Reshaping a minibinder against a DUF7693 domain-containing protein

The site on this DUF7693 domain-containing protein poses a mixed chemical problem. Exposed leucine, valine and aromatic side chains lie among charged residues, so a binder must cover the greasy patches without burying a charge that has no partner. All structures and binding outcomes here come from computation, and none has been measured.

The target sequence: MPCLNARDVCQRLRDAALGVYPLRPGASHSGAGQVQVDIEGWQLLLDFDGRHLHHCQSCRSAEGDVWQLDTRQRFGTDPVSLLSTWELAQIEKLLKEAV

The starting design, a helical minibinder of 81 residues: GSKKLTMEEMIERLKKYGLSGEQLRKFYDTMKEHEEELKERLAQYSEELAEKIVKALREGNMELWAEAFEELIELRKKKAS

The predicted pose of the binder on its target:
Amino acid sequence: MPCLNARDVCQRLRDAALGVYPLRPGASHSGAGQVQVDIEGWQLLLDFDGRHLHHCQSCRSAEGDVWQLDTRQRFGTDPVSLLSTWELAQIEKLLKEAV
Amino acid sequence: GSKKLTMEEMIERLKKYGLSGEQLRKFYDTMKEHEEELKERLAQYSEELAEKIVKALREGNMELWAEAFEELIELRKKKAS
Repeated sequence: MPCLNARDVCQRLRDAALGVYPLRPGASHSGAGQVQVDIEGWQLLLDFDGRHLHHCQSCRSAEGDVWQLDTRQRFGTDPVSLLSTWELAQIEKLLKEAV
Repeated sequence: GSKKLTMEEMIERLKKYGLSGEQLRKFYDTMKEHEEELKERLAQYSEELAEKIVKALREGNMELWAEAFEELIELRKKKAS
């Protein structure tokens, strides 16, 4: 079944970094080093330690499509790695304000 | 007076997107700080809007920026629906 790819997830993060869609706390509280966020109905599980955003572990779109970081491959594309430096910094700022 | 919307009117219109006036100012400041790199990123949405936003940032015209920013949000929502 077709699923989201890393570029789809990156674009959603980019929408939030630009302020096109608000970034809000997700439906569930995550443990240390991870946060779940909502970006216009998409749920993302982010590896955020309170200061830096390291990875996007998974994403579920509003339509129910899923993407998950392949931890078995060191070279798998992480949507966070596709963000520019300023986009990453903006997301980190938004995460600090949301949590 | 002019028929142009004031900043207060733009803030009120943008509330429907879940944005406060404080958030709008923060986004404006961030975009102004990174305008050269931003132009390339915004062009992925629309080259016309990218030019309009960058022009507003260079002129320090937050009202024009907010107008262009709303157009960007609407463009993105159409593609997401």

In the starting model, the binder's second helix lies against target Gln90, Leu94 and Glu97. Its third helix crosses Trp86 and Leu18, and its fifth meets Asp15 and the loop from Gly19 to Tyr21. Each round edits the baseline, the best design so far, and edits always name binder residues.

Round 1 applies I73M and K77R, which together are predicted to be detrimental to binding. In the baseline's fifth helix, Ile73 rests on target Val20 and Lys77 on Tyr21. Methionine is more flexible than isoleucine, and arginine bulkier than lysine, but the variant has no reliable docked structure to show which matters. The baseline stays.

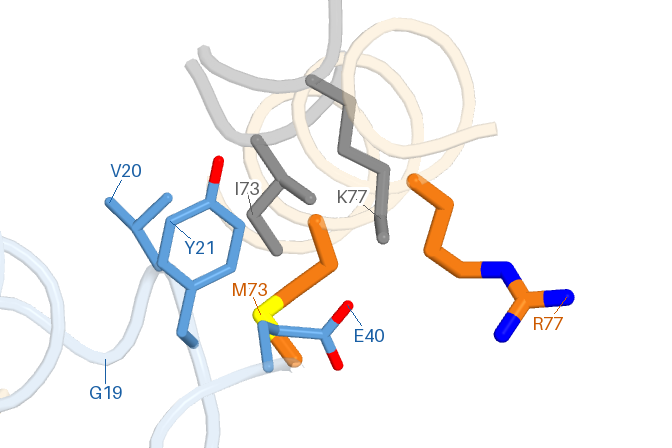
I73M and K77R near target Val20 and Tyr21, with old side chains in gray, new ones in orange and target residues in blue. Here and below, any dashes link polar atoms that lie close in one sampled model; some don't hold up in repeat predictions, and the text doesn't count them.

After L38P and R41Q in round 2, predicted affinity is lower. In the third helix, Leu38 covers target Trp86, while Arg41 pairs with Glu87 but sits near the like charge of Arg14. No trustworthy pose emerges. Proline may disrupt the helix, and glutamine cannot keep the salt bridge. Neither is retained.

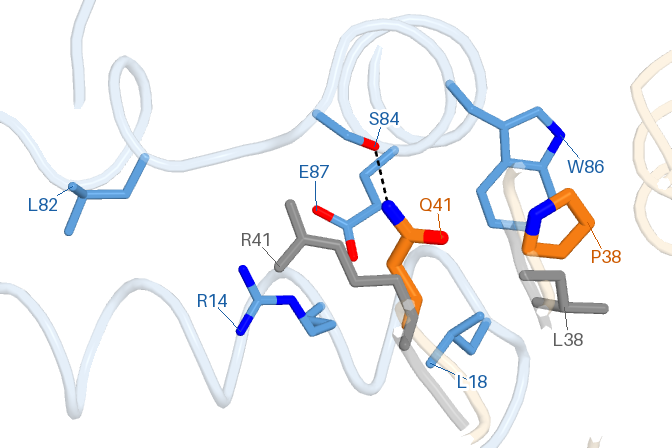
L38P and R41Q near target Arg14, Trp86 and Glu87.

Round 3 brings K26L and R41S, and the predicted direction of binding is upward. Position 26, in the second helix, trades a salt bridge with target Glu97 for packing against Lys93, whose long stem suits leucine. Ser41 hydrogen-bonds to Glu87 and touches Leu18, without placing a positive charge beside Arg14. Better packing or relieved repulsion could explain the gain, and both edits enter the baseline.

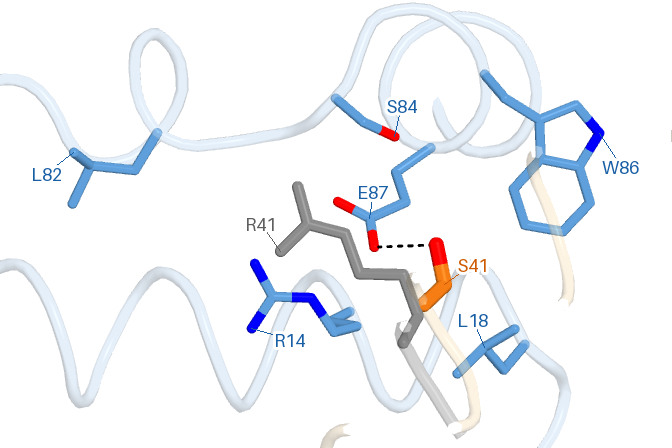
R41S among target Arg14, Leu18 and Glu87.

For M31L and L38F in round 4, the prediction is a decline from the baseline. Met31 only grazes target Leu18, whereas Leu31 reaches Trp86, and Phe38 adds Leu18 to the Trp86 contact of Leu38. However, binder Thr30 loses its hydrogen bond to Gln90, so the extra packing may come at a neighbour's expense. Both edits are dropped.

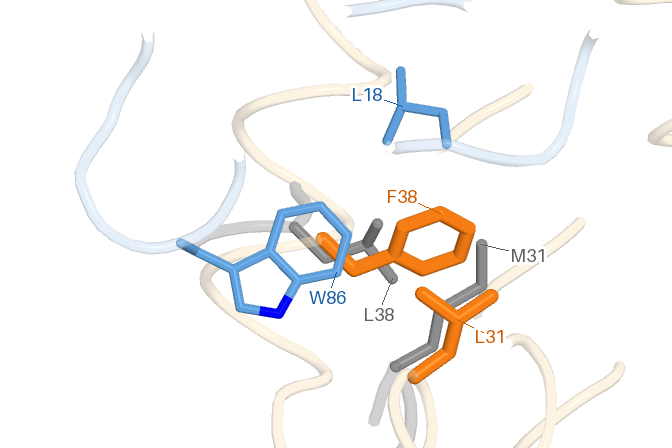
M31L and L38F beside target Leu18 and Trp86.

Introduce L19T and K77R in round 5, and the result is a large predicted improvement. In a binder loop, Leu19 lies against target Pro22, which Thr19 merely brushes. Lys77 by now hardly reaches Tyr21, but Arg77 packs against the ring and hydrogen-bonds to the Val20 backbone. Arginine's flat, donor-rich tip suits both jobs, though it cannot take sole credit, and it fared differently alongside I73M. Both edits are carried forward.

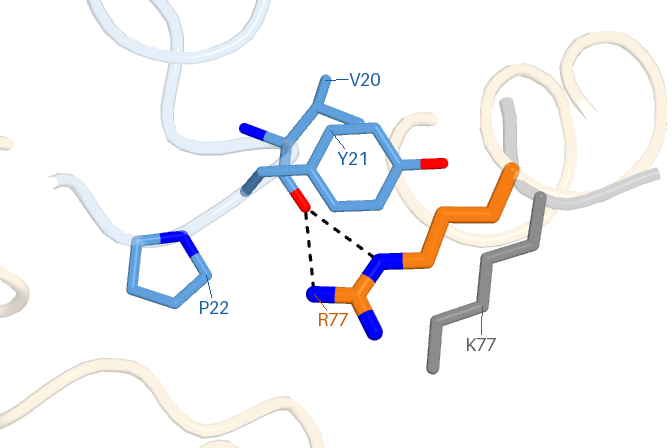
K77R beside target Val20, Tyr21 and Pro22.

Applied in round 6, T19K and S41T are predicted to be strongly detrimental. Lys19 gains a hydrogen bond to the backbone of target Gly19, which Thr19 only skims, while Thr41 leaves Leu18 and Glu87 for Trp86. Binder Gly18 and Gln23 lose their bonds to the target backbone at Arg24 and Leu23, a loss that plausibly outweighs the new contacts. The baseline holds.

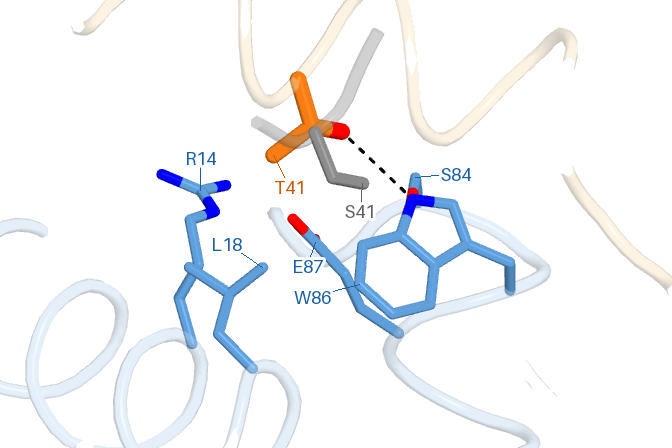
S41T among target Leu18, Trp86 and Glu87.

After F27A and L72M in round 7, computed affinity is lower. Phe27, in the second helix, covers target Leu18, Gly19 and Leu94, whereas alanine scarcely reaches the surface. Met72, in the fifth helix, gives up the contact of Leu72 with Val20. Thinner hydrophobic coverage is a likely cause, and the pair is discarded.

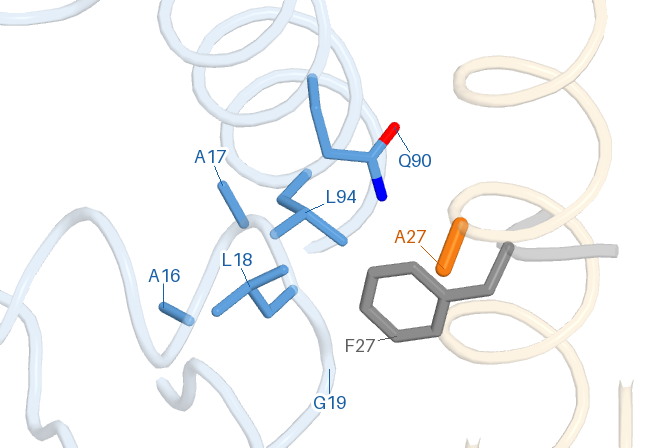
F27A facing target Leu18, Gly19 and Leu94.

Round 8 pairs L38F with A80Y, and predicted binding moves downward. Phe38 again adds target Leu18 to Trp86, but binder Met31 leaves Trp86 and Thr30 leaves Lys93. Tyr80, near the binder's C-terminus, only skirts Arg12 and Tyr21, offering little more than alanine. Neither edit stays.

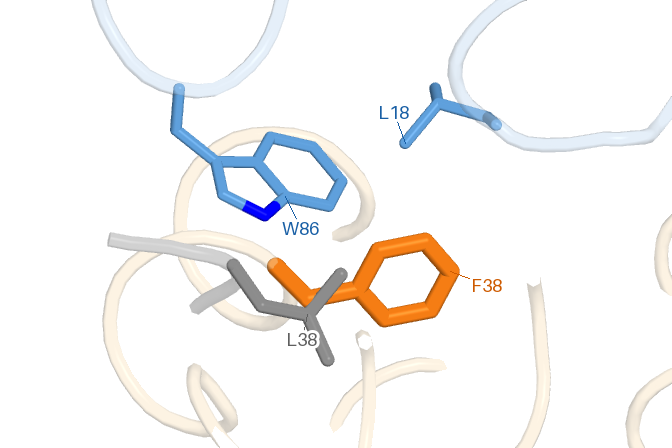
L38F beside target Leu18 and Trp86.

For F69T and R76Y in round 9, the forecast is a steep decline from the baseline. Phe69, in the fifth helix, lies over target Leu18 and Gly19, where the small threonine makes no lasting contact. Tyr76 still packs against Asp15 and Val20 but lacks the charge for arginine's salt bridge to Asp15. Either loss could be costly, and the baseline is unchanged.

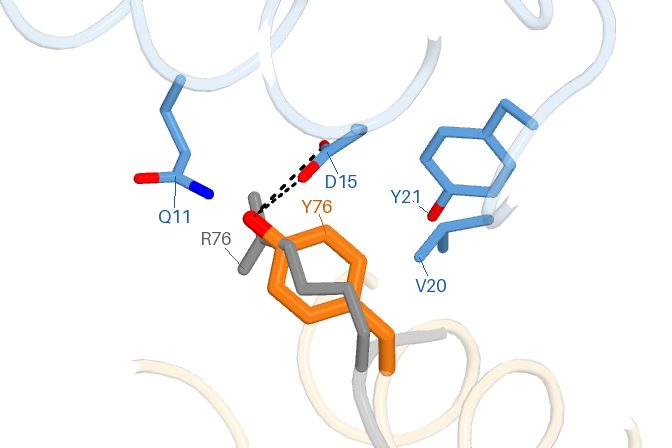
R76Y near target Asp15 and Val20.

Introduce L38F with R77F in round 10, and modelled binding declines. Phe38 spans target Leu18 and Trp86 as before, while binder Met31 loses Trp86 and Ser41 its bond to Glu87. Phe77 cannot donate arginine's hydrogen bond to Val20, and it also slips off Tyr21. Both are set aside. Phe38 has now accompanied several declines, which suggests crowding, although it has never been tried alone.

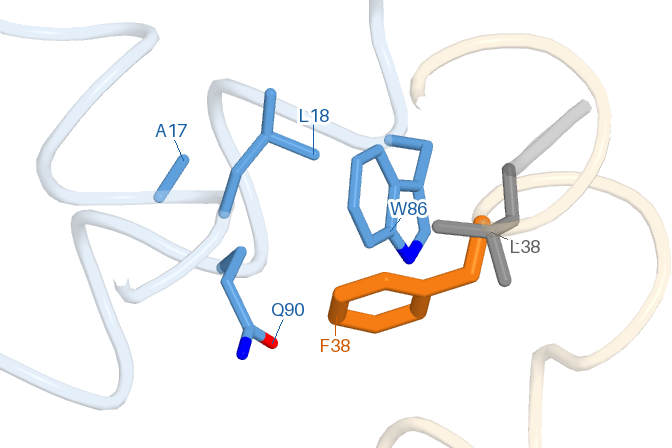
L38F with target Leu18, Trp86 and Gln90.

In round 11, Q23Y and F69T are predicted to be highly detrimental. Tyr23, in the second helix, preserves glutamine's hydrogen bond to the target Leu23 backbone and its packing on Leu94. Thr69 again lets go of Leu18 and Gly19, making it the likelier culprit, though binder Leu26, Thr30 and Met31 also shed contacts. The edits are not kept.

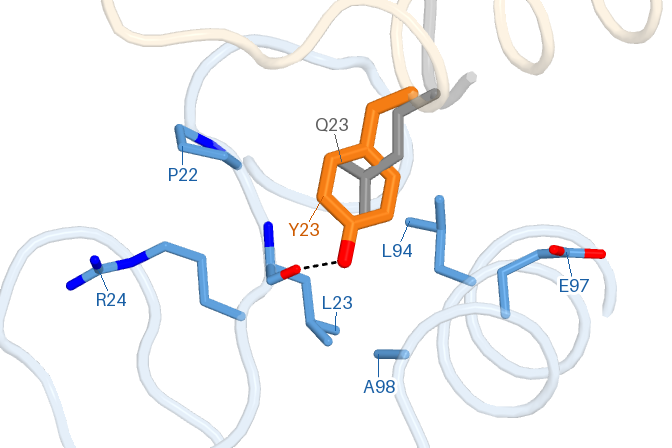
Q23Y near target Leu23, Leu94 and Glu97.

After F27I and E35L in round 12, predicted affinity is higher. Ile27 keeps only target Gly19 from phenylalanine's contacts, and position 35, in the third helix, has no steady contact before or after. Elsewhere, binder Glu22 and Leu26 gain packing on Glu97, and Thr30 exchanges packing on Lys93 for a hydrogen bond. The second helix may be seating differently, but the contacts do not fully explain the gain. Both edits join the baseline.

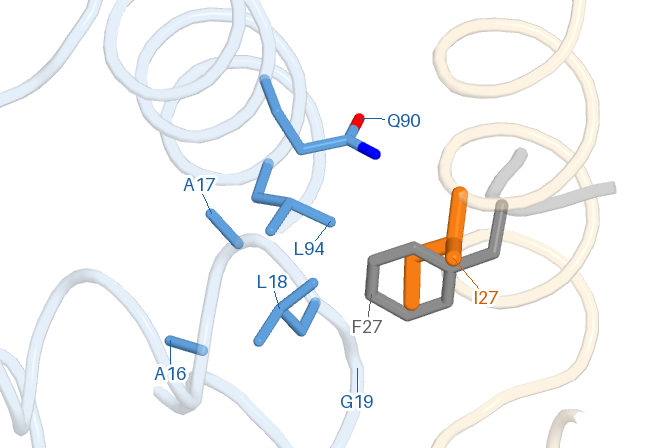
F27I facing target Leu18, Gly19 and Leu94.

With Q23T and F69R in round 13, predicted binding turns sharply downward. Baseline Gln23 bonds to target Glu97 and the Leu23 backbone, a span threonine is probably too short for. Arg69 would put a charge where phenylalanine covers Leu18 and Gly19. These remain inferences because the variant does not dock convincingly, and the baseline stands.

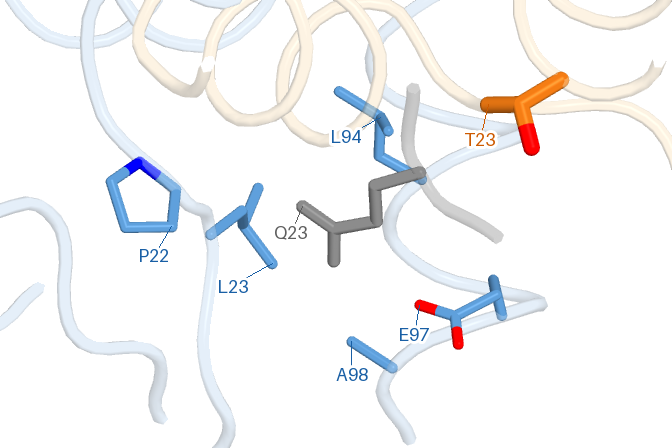
Q23T near target Leu23, Leu94 and Glu97, with the variant laid onto the earlier design's pose.

For G18L and Q23D in round 14, the prediction falls far below the baseline, again without a dependable pose. Binder Gly18 makes a backbone hydrogen bond to target Arg24, perhaps from a loop shape that leucine adopts poorly. Aspartate would shorten position 23 and set a negative charge near Glu97. Neither is adopted.

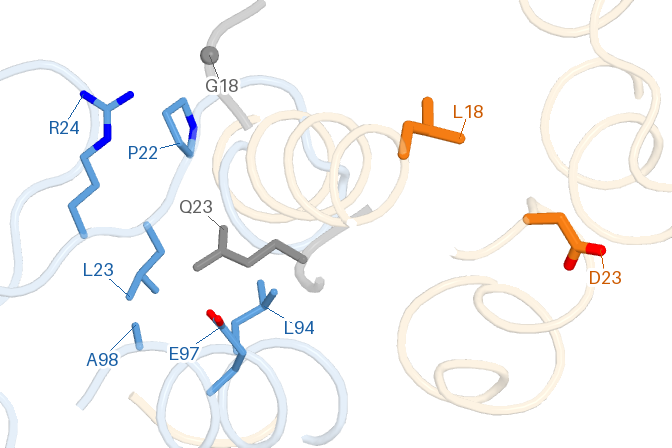
G18L and Q23D near target Leu23, Arg24 and Glu97, overlaid on the earlier design's pose.

Introduce I27M and E33L in round 15, and expected binding drops. Met27 extends from target Gly19 to Ala17, Leu18 and Leu94, but Leu33, in the second helix, forfeits glutamate's salt bridge to Lys93. Binder Gln23 and Thr30 also lose hydrogen bonds to Glu97 and Lys93. Wider packing apparently cannot repay these polar losses, so the baseline remains.

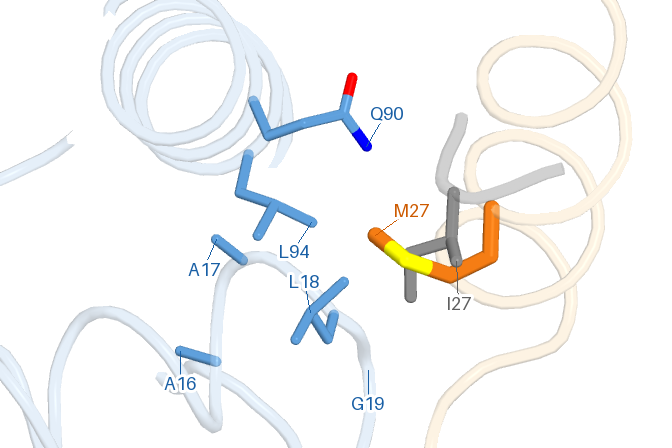
I27M among target Ala17, Leu18, Gly19 and Leu94.

Applied in round 16, L26K and T30S are predicted to be very detrimental. Lys26 restores the salt bridge to target Glu97 but surrenders leucine's packing on Lys93, Leu94 and Glu97. Ser30 still bonds to Gln90, but swaps Lys93 for Trp86 and loses threonine's packing on Gln90. Together with round 3, this suggests that position 26 prefers a hydrophobic side chain. The pair is dropped.

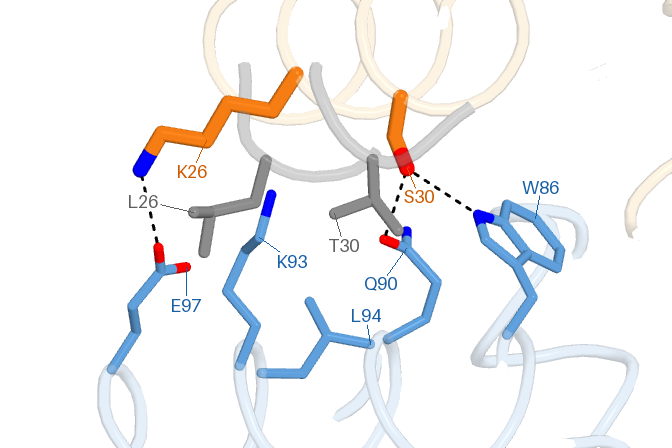
L26K and T30S along target Gln90, Lys93 and Glu97.

The best design is the baseline from round 12, carrying L19T, K26L, F27I, E35L, R41S and K77R. It has a confidently modelled interface and is predicted to bind far better than the start.

Its sequence: GSKKLTMEEMIERLKKYGTSGEQLRLIYDTMKEHLEELKESLAQYSEELAEKIVKALREGNMELWAEAFEELIELRRKKAS

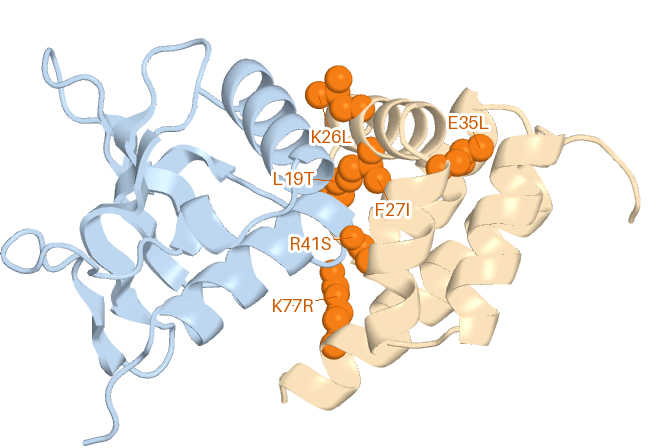
The whole final complex, with the target in pale blue, the binder in pale orange and side chains that differ from the start as orange spheres.

Since every edit came with a partner, preferences at single positions are inferences. The predictions favor a hydrophobic core in which binder Phe69 and Leu72 cover target Leu18, Ile27 meets Gly19, and Leu38 rests on Trp86 beside a small, uncharged Ser41. Along the target helix from Gln90 to Glu97, they favor leucine at binder position 26, with hydrogen-bonding Gln23 and Thr30 and an acidic Glu33 facing Lys93.

At the edges, the predictions favor binder Arg76 for target Asp15, Arg77 for the Val20 backbone and Tyr21 ring, and Gly18 for its backbone bond to Arg24. They argue against polar or charged replacements for Phe69, shorter side chains at position 23, proline or phenylalanine at 38, and added packing that displaces existing hydrogen bonds or salt bridges.